Engineer: The target is Protein MIZU-KUSSEI 1 from seed plants, and the site is a surface made mostly of strands, with a few loop residues. Our binder is a 79-residue minibinder.

Target sequence: MVIGTIFGNRRGHVWFCIQHDRLSTIPLLLLELSIPTHQLVKEMQCGLVRLALECNRSELNSVPLRAVPVWTVNCNGKKAGFALRRKASEQIRLMLKTVKSMTVAAGVIPARLGSSSDSEEIMYMRANYEHMVGRADSESFHLINPDECPGQELSVFLMRS

Starting binder: MEEILEKYKVVMFLVNEDDDGKIEDAFVVYEDEDGELAMADYDEAKKVKNVDELIEMLKEFKGTKIPVRGKKIRIEIIN

Predicted complex (target, then binder):
Amino acid sequence: MVIGTIFGNRRGHVWFCIQHDRLSTIPLLLLELSIPTHQLVKEMQCGLVRLALECNRSELNSVPLRAVPVWTVNCNGKKAGFALRRKASEQIRLMLKTVKSMTVAAGVIPARLGSSSDSEEIMYMRANYEHMVGRADSESFHLINPDECPGQELSVFLMRS
Amino acid sequence: MEEILEKYKVVMFLVNEDDDGKIEDAFVVYEDEDGELAMADYDEAKKVKNVDELIEMLKEFKGTKIPVRGKKIRIEIIN
């Protein structure tokens, strides 16, 4: 099992982070999705969400899936934009440090920029994920829904097409 | 947006179109100060109806030729 964190500013893009354990400071995977944070939250409130991230097999056959820089995203079979592999910035590392003691949690963290009061907040959801490795061309992460959050299901698939 | 296009090395434009060929979203992918890929909304794409018009709008961009492919459209900058 791995730790997954979905987070983002309400008006910004949603991010998806996988860590080996809750104390890891270097993510196994960090993706910025072009999907607005509020849109993904809305989709998850409606039940099952399946994000299929696809990359071109011919261009990226020798690149490990987790090193693929750019993905196309389908949400429940519908085109939903793109995802970009990122390195954790200072702000993201601070966010992960803020929630490091928690394995299952959801909430809002103040965004920090300069001195101010007017910073936008970061929404987050952190949970255990089942990690599955297919043959060389696929991996997937499946939200393990805690007892207090029934009815939400999220699956993220990385695949070569 | 103009700062990104002038300051950083633009790698590609990503375009999400609907079933009618209308542009829903567009994004610029560039190399940031650390050499890492980063993405920003490219709202200027809202000024045009489709990818063909977007290509015309981008022709002024550093004189590059831009290949366009399929429905998973990725517009690369050739430096």

How do they meet?

Analyst: Binder Met12, Leu14, Phe27, Leu37 and Met39 cover a patch that includes target Val70, Phe82 and Leu84. Binder Asp41 hydrogen-bonds to target His13, and binder Glu36 forms a salt bridge with target Lys87. All structures and outcomes here are computed predictions, so real binding may differ.

Engineer: What does Asn16Phe do, in the binder's first strand?

Analyst: Predicted binding is greatly reduced. Asn16 only grazes the target from Lys79 to Phe82, and with phenylalanine the binder has no reliable placement. The ring may be too bulky for that spot.

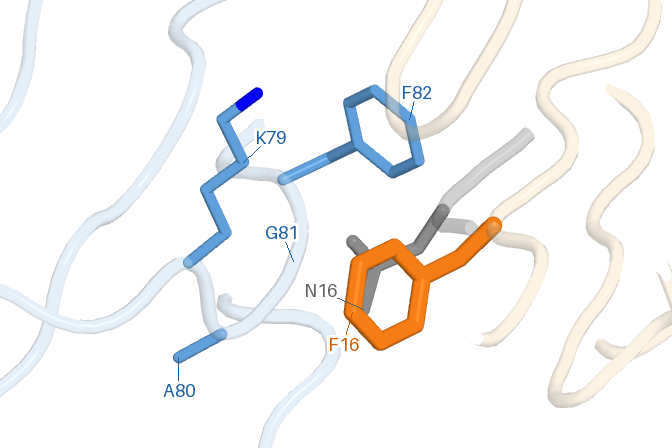
Asn16Phe beside target Lys79, Ala80, Gly81 and Phe82, with the old side chain gray, the new one orange and target residues blue. In every panel, a dashed line is a polar contact in that particular model; the text goes by what most predictions agree on, which may be fewer bonds.

Engineer: And Arg74His, in the fifth strand?

Analyst: Predicted binding is essentially unchanged. Neither side chain makes a lasting contact with the target, which probably explains the indifference. The starting design remains the current lead.

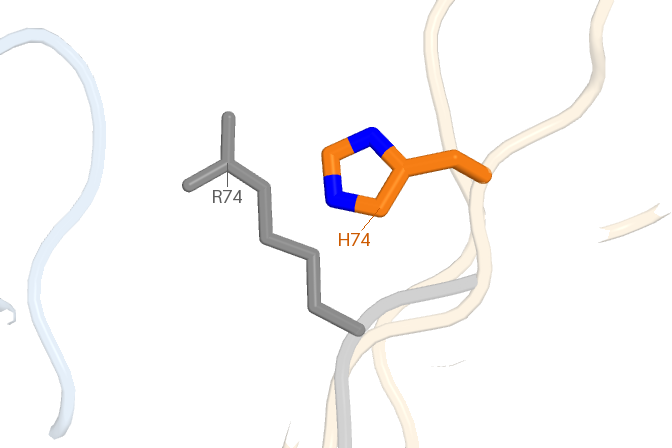
Arg74His, with the old binder laid onto the new pose and no target residue near enough to draw.

Engineer: What about Asp41Gln, in the third strand?

Analyst: Predicted affinity decreases sharply. Asp41 hydrogen-bonds to target His13, whereas the glutamine design cannot be placed with confidence. A longer, neutral side chain may be a poor partner for that histidine.

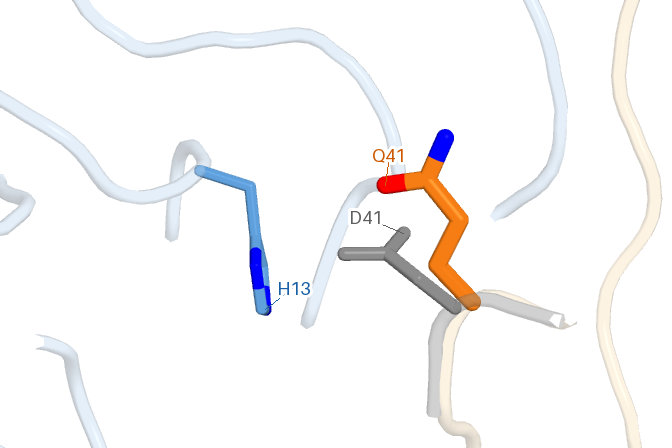
Asp41Gln beside target His13.

Engineer: How does Leu14Asn fare, in the first strand?

Analyst: It is expected to reduce affinity greatly. Leu14 rests against target Val70 and Phe82, and with asparagine no dependable pose emerges. A polar amide likely suits those hydrophobic neighbors badly.

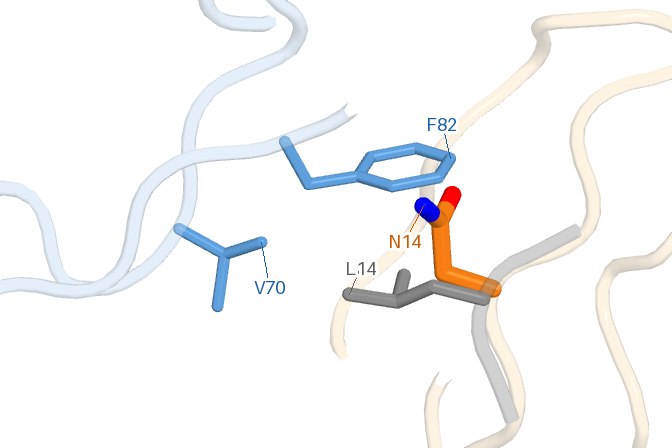
Leu14Asn laid onto the earlier design's pose, with target Val70 and Phe82.

Engineer: What happens with Ile73Thr, in the fifth strand?

Analyst: Predicted binding is greatly improved, and this design becomes the current lead. Neither residue holds a contact with the target, but the pose shifts. Binder Glu24 gains a salt bridge with target Lys79, while binder Arg69 now lies against target Thr72 and hydrogen-bonds to the backbone of target Val73. The benefit seems indirect, and the contacts do not explain why threonine moves the binder.

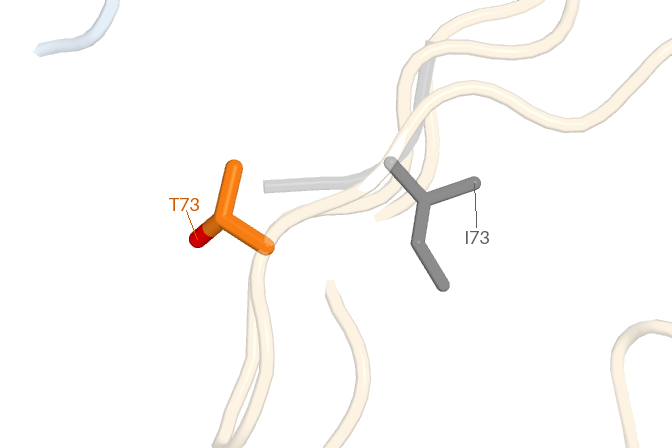
Ile73Thr, with the old binder laid onto the new pose and no target residue near enough to draw.

Engineer: With Thr73 carried forward, what does Arg69Gly do in the fourth strand?

Analyst: Predicted affinity decreases. Arg69 lies along target Thr72 and Lys79 and hydrogen-bonds to target Asn74 and the Val73 backbone. Glycine keeps none of this. The pose also shifts, and target Lys79 loses its backbone hydrogen bond with binder Glu17 and its salt bridge with binder Glu24. A side chain here appears to help seat the binder.

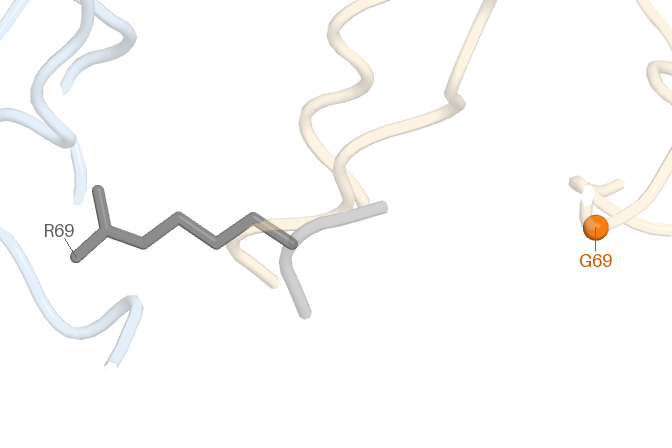
Arg69Gly, with the old binder laid onto the new pose and no target residue drawn.

Engineer: And Asn16Phe, this time on the Thr73 background?

Analyst: Again, predicted binding is greatly reduced. Asn16 now brushes target Gly81 and Phe82, and phenylalanine leaves the pose uncertain. A light contact need not mean there is room for a ring.

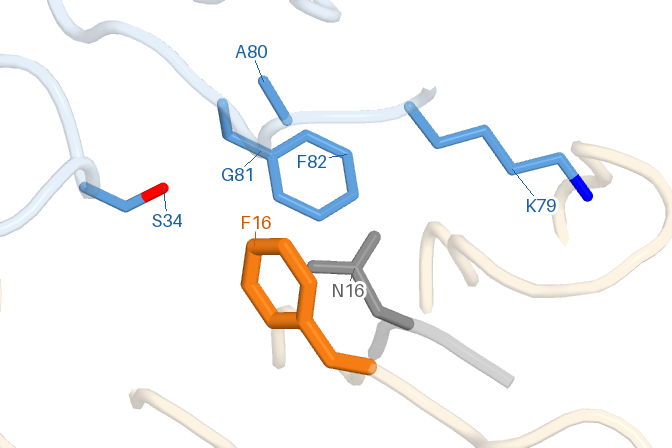
Asn16Phe with target Ser34, Lys79, Ala80, Gly81 and Phe82.

Engineer: What comes of Asp41Tyr?

Analyst: There is a large decrease in predicted affinity. The hydrogen bond to target His13 gives way to a glancing touch, and the binder moves. Its Glu17 and Glu24 lose their bonds to target Lys79, and its Phe27 leaves target Phe82. Together with the glutamine result, this suggests that His13 favors a short, acidic partner.

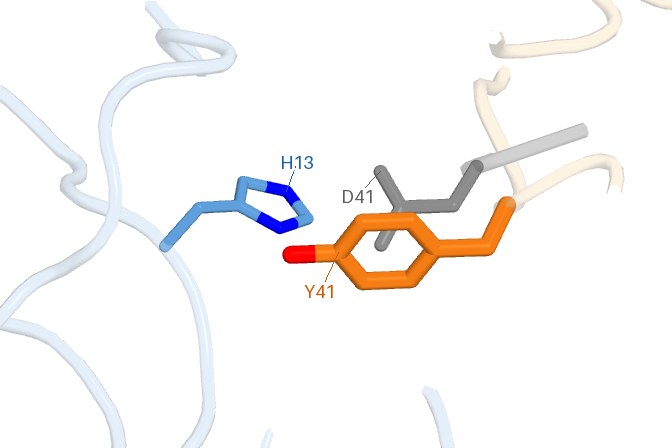
Asp41Tyr beside target His13.

Engineer: How about Ala38Asp, in the third strand?

Analyst: Predicted binding is strongly reduced. Ala38 only skims target Leu84 and Arg86. Aspartate presses against Arg86 and forms a salt bridge with it, but also sits near the negative charge of target Glu32. That repulsion, or the cost of stripping water from the carboxylate, may outweigh the new bridge.

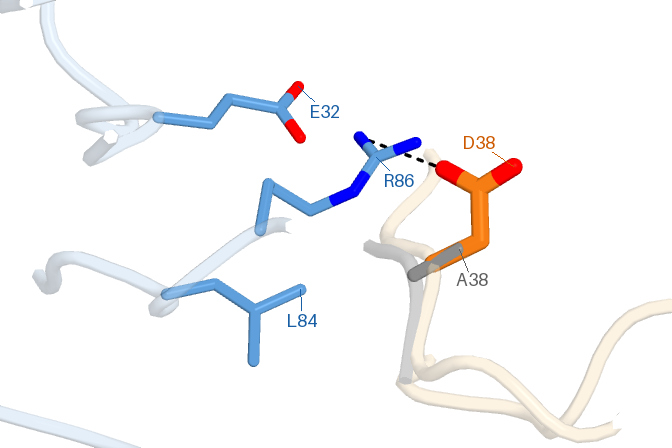
Ala38Asp with target Glu32, Leu84 and Arg86.

Engineer: And next door, Met39Tyr?

Analyst: This replacement is expected to reduce affinity sharply. Met39 nestles among target His13, Glu32, Ser34 and Leu84, while the tyrosine design finds no convincing placement. Flexible methionine probably follows that surface in a way a rigid ring cannot.

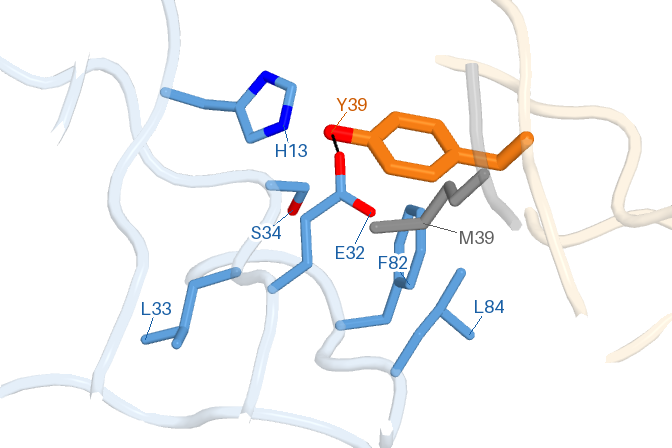
Met39Tyr with target His13, Glu32, Leu33, Ser34, Phe82 and Leu84.

Engineer: What does Met12Pro do, in the first strand?

Analyst: Predicted affinity decreases steeply. Met12 leans on target Val70, and with proline the pose becomes unreliable. Proline restricts the backbone and lacks the amide hydrogen used in strand pairing, so the strand itself may suffer.

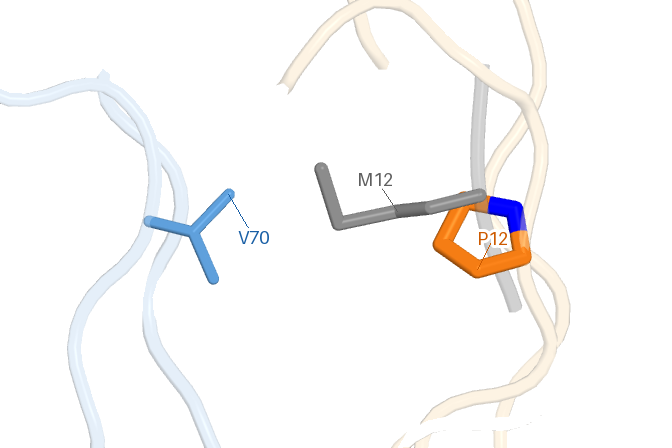
Met12Pro beside target Val70.

Engineer: And Pro67Met, in the fourth strand?

Analyst: Predicted binding is improved, so Met67 joins Thr73 in the current lead. Proline hardly reaches target Phe82, whereas methionine settles against both Phe82 and Val70. Better coverage of this hydrophobic patch plausibly accounts for the gain, even though binder Met12 loses contact with target Val70 and binder Glu24 loses its bridge to target Lys79.

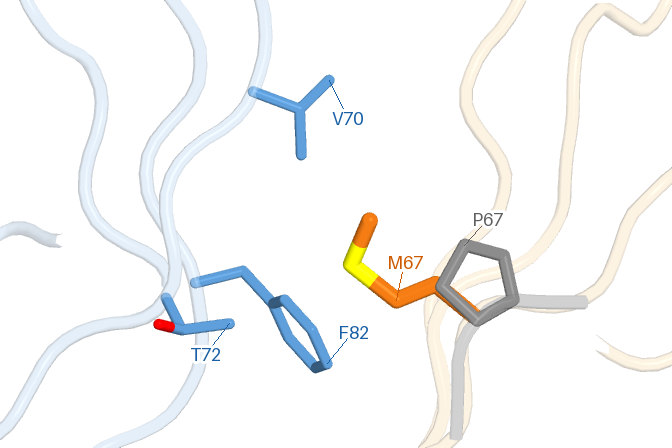
Pro67Met with target Val70, Thr72 and Phe82.

Engineer: From there, how does Arg69Asn fare?

Analyst: Predicted affinity stays about level. Like arginine, asparagine contacts target Thr72, Lys79 and Phe82 and hydrogen-bonds to the Gly81 backbone, though it gives up the bonds to target Val73 and Asn74. Given the glycine result, packing here seems to matter more than positive charge. The current lead keeps Arg69.

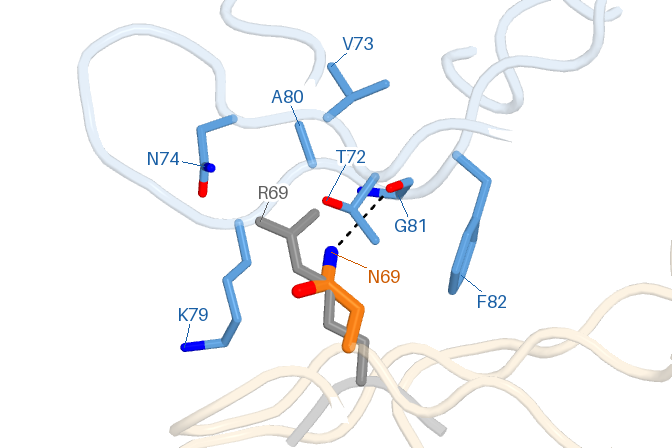
Arg69Asn with target Thr72 to Asn74 and Lys79 to Phe82.

Engineer: What about Arg69Trp?

Analyst: It is expected to enhance affinity, and this design becomes the current lead. Tryptophan spreads over target Thr72, Val73, Asn74, Lys79 and Phe82. Arginine's hydrogen bonds go, but Trp69 makes a backbone hydrogen bond to target Lys79, and binder Asn16 gains a hydrogen bond to that lysine too. The broad ring likely covers these strands more fully than arginine or asparagine does.

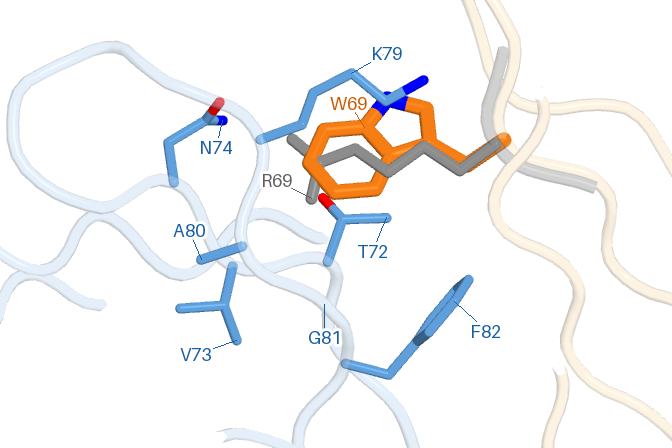
Arg69Trp with target Thr72 to Asn74 and Lys79 to Phe82.

Engineer: What happens with Glu36Ala, in the third strand?

Analyst: Predicted binding is about the same. Alanine still touches target Lys87 but cannot form the salt bridge, which suggests that this charge pair contributes little. Glu36 stays in the current lead.

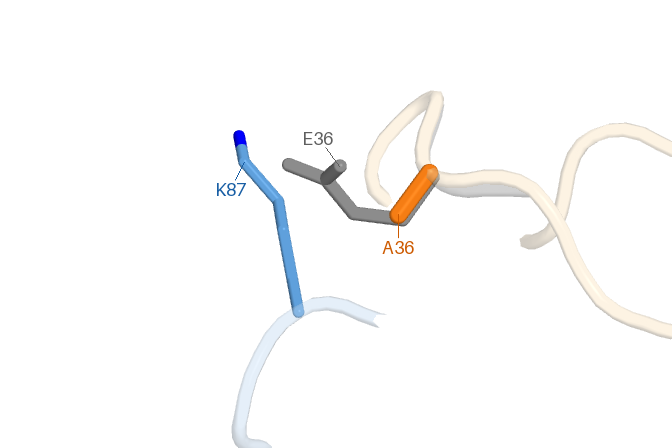
Glu36Ala beside target Lys87.

Engineer: And Met39Trp?

Analyst: Predicted affinity decreases greatly. Tryptophan keeps methionine's contacts with target His13, Glu32 and Leu84, and trades Ser34 for Phe82. Binder Lys65 gains a salt bridge with target Glu59, but target His13 loses both its contact with binder Phe27 and its hydrogen bond with binder Asp41. As with tyrosine, a large ring probably fits poorly, here unsettling its neighbors.

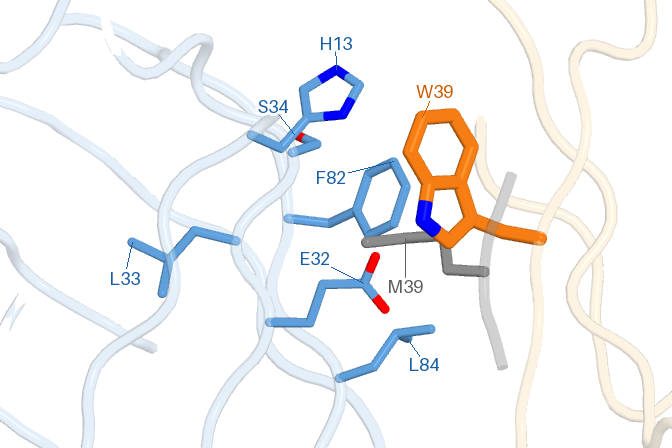
Met39Trp with target His13, Glu32, Leu33, Ser34, Phe82 and Leu84.

Engineer: How does Leu14Ile fare?

Analyst: Predicted binding is greatly reduced. Leucine sits against target Val70 and Phe82, yet its isomer yields no trustworthy pose. Isoleucine branches closer to the backbone, so this result and the asparagine one suggest that both shape and hydrophobicity matter.

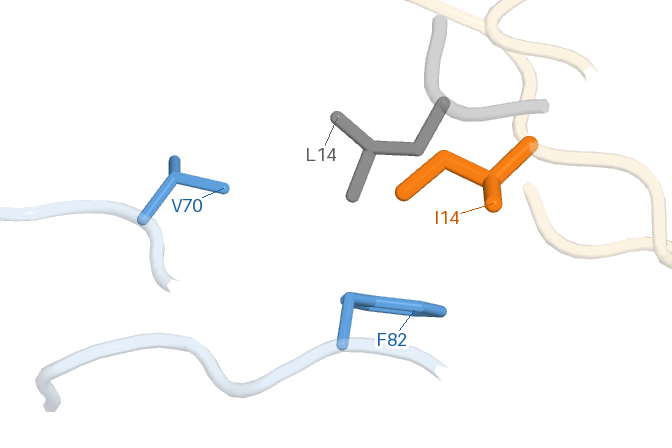
Leu14Ile with target Val70 and Phe82.

Engineer: Which design is best overall?

Analyst: The one carrying Pro67Met, Arg69Trp and Ile73Thr. Its predicted binding is greatly improved over the start, and its interface is modelled with confidence.

Final binder: MEEILEKYKVVMFLVNEDDDGKIEDAFVVYEDEDGELAMADYDEAKKVKNVDELIEMLKEFKGTKIMVWGKKTRIEIIN

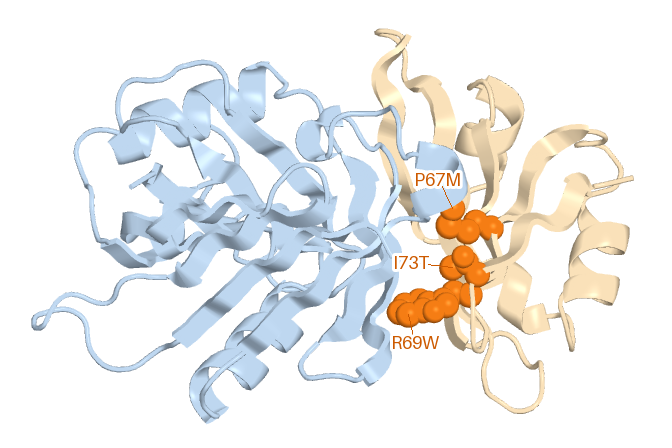
The whole final complex, with the target pale blue, the binder pale orange and the side chains that differ from the start as orange spheres.

Engineer: So what does this target want from a binder?

Analyst: The predictions favor well-fitted hydrophobic cover for target Val70 and Phe82, supplied by binder Leu14 and Met67, and a broad aromatic at binder position 69 across target Thr72 to Asn74 and Lys79. Around target His13, they favor a flexible methionine at binder position 39 and a short, acidic aspartate at 41. Threonine at binder position 73 also helps, apparently through the pose.

Binder Phe27 and Leu37 add packing, and backbone hydrogen bonds link binder Leu37 to target Arg86 and binder Glu17 and Gly70 to target Lys79, though no replacement tests those positions. The charges of binder Glu36 and Arg74 look dispensable.

On the binder, the predictions argue against aromatic rings at 16, 39 and 41, asparagine or isoleucine at 14, proline at 12, glycine at 69, and an acid at 38, where it sits close to target Glu32.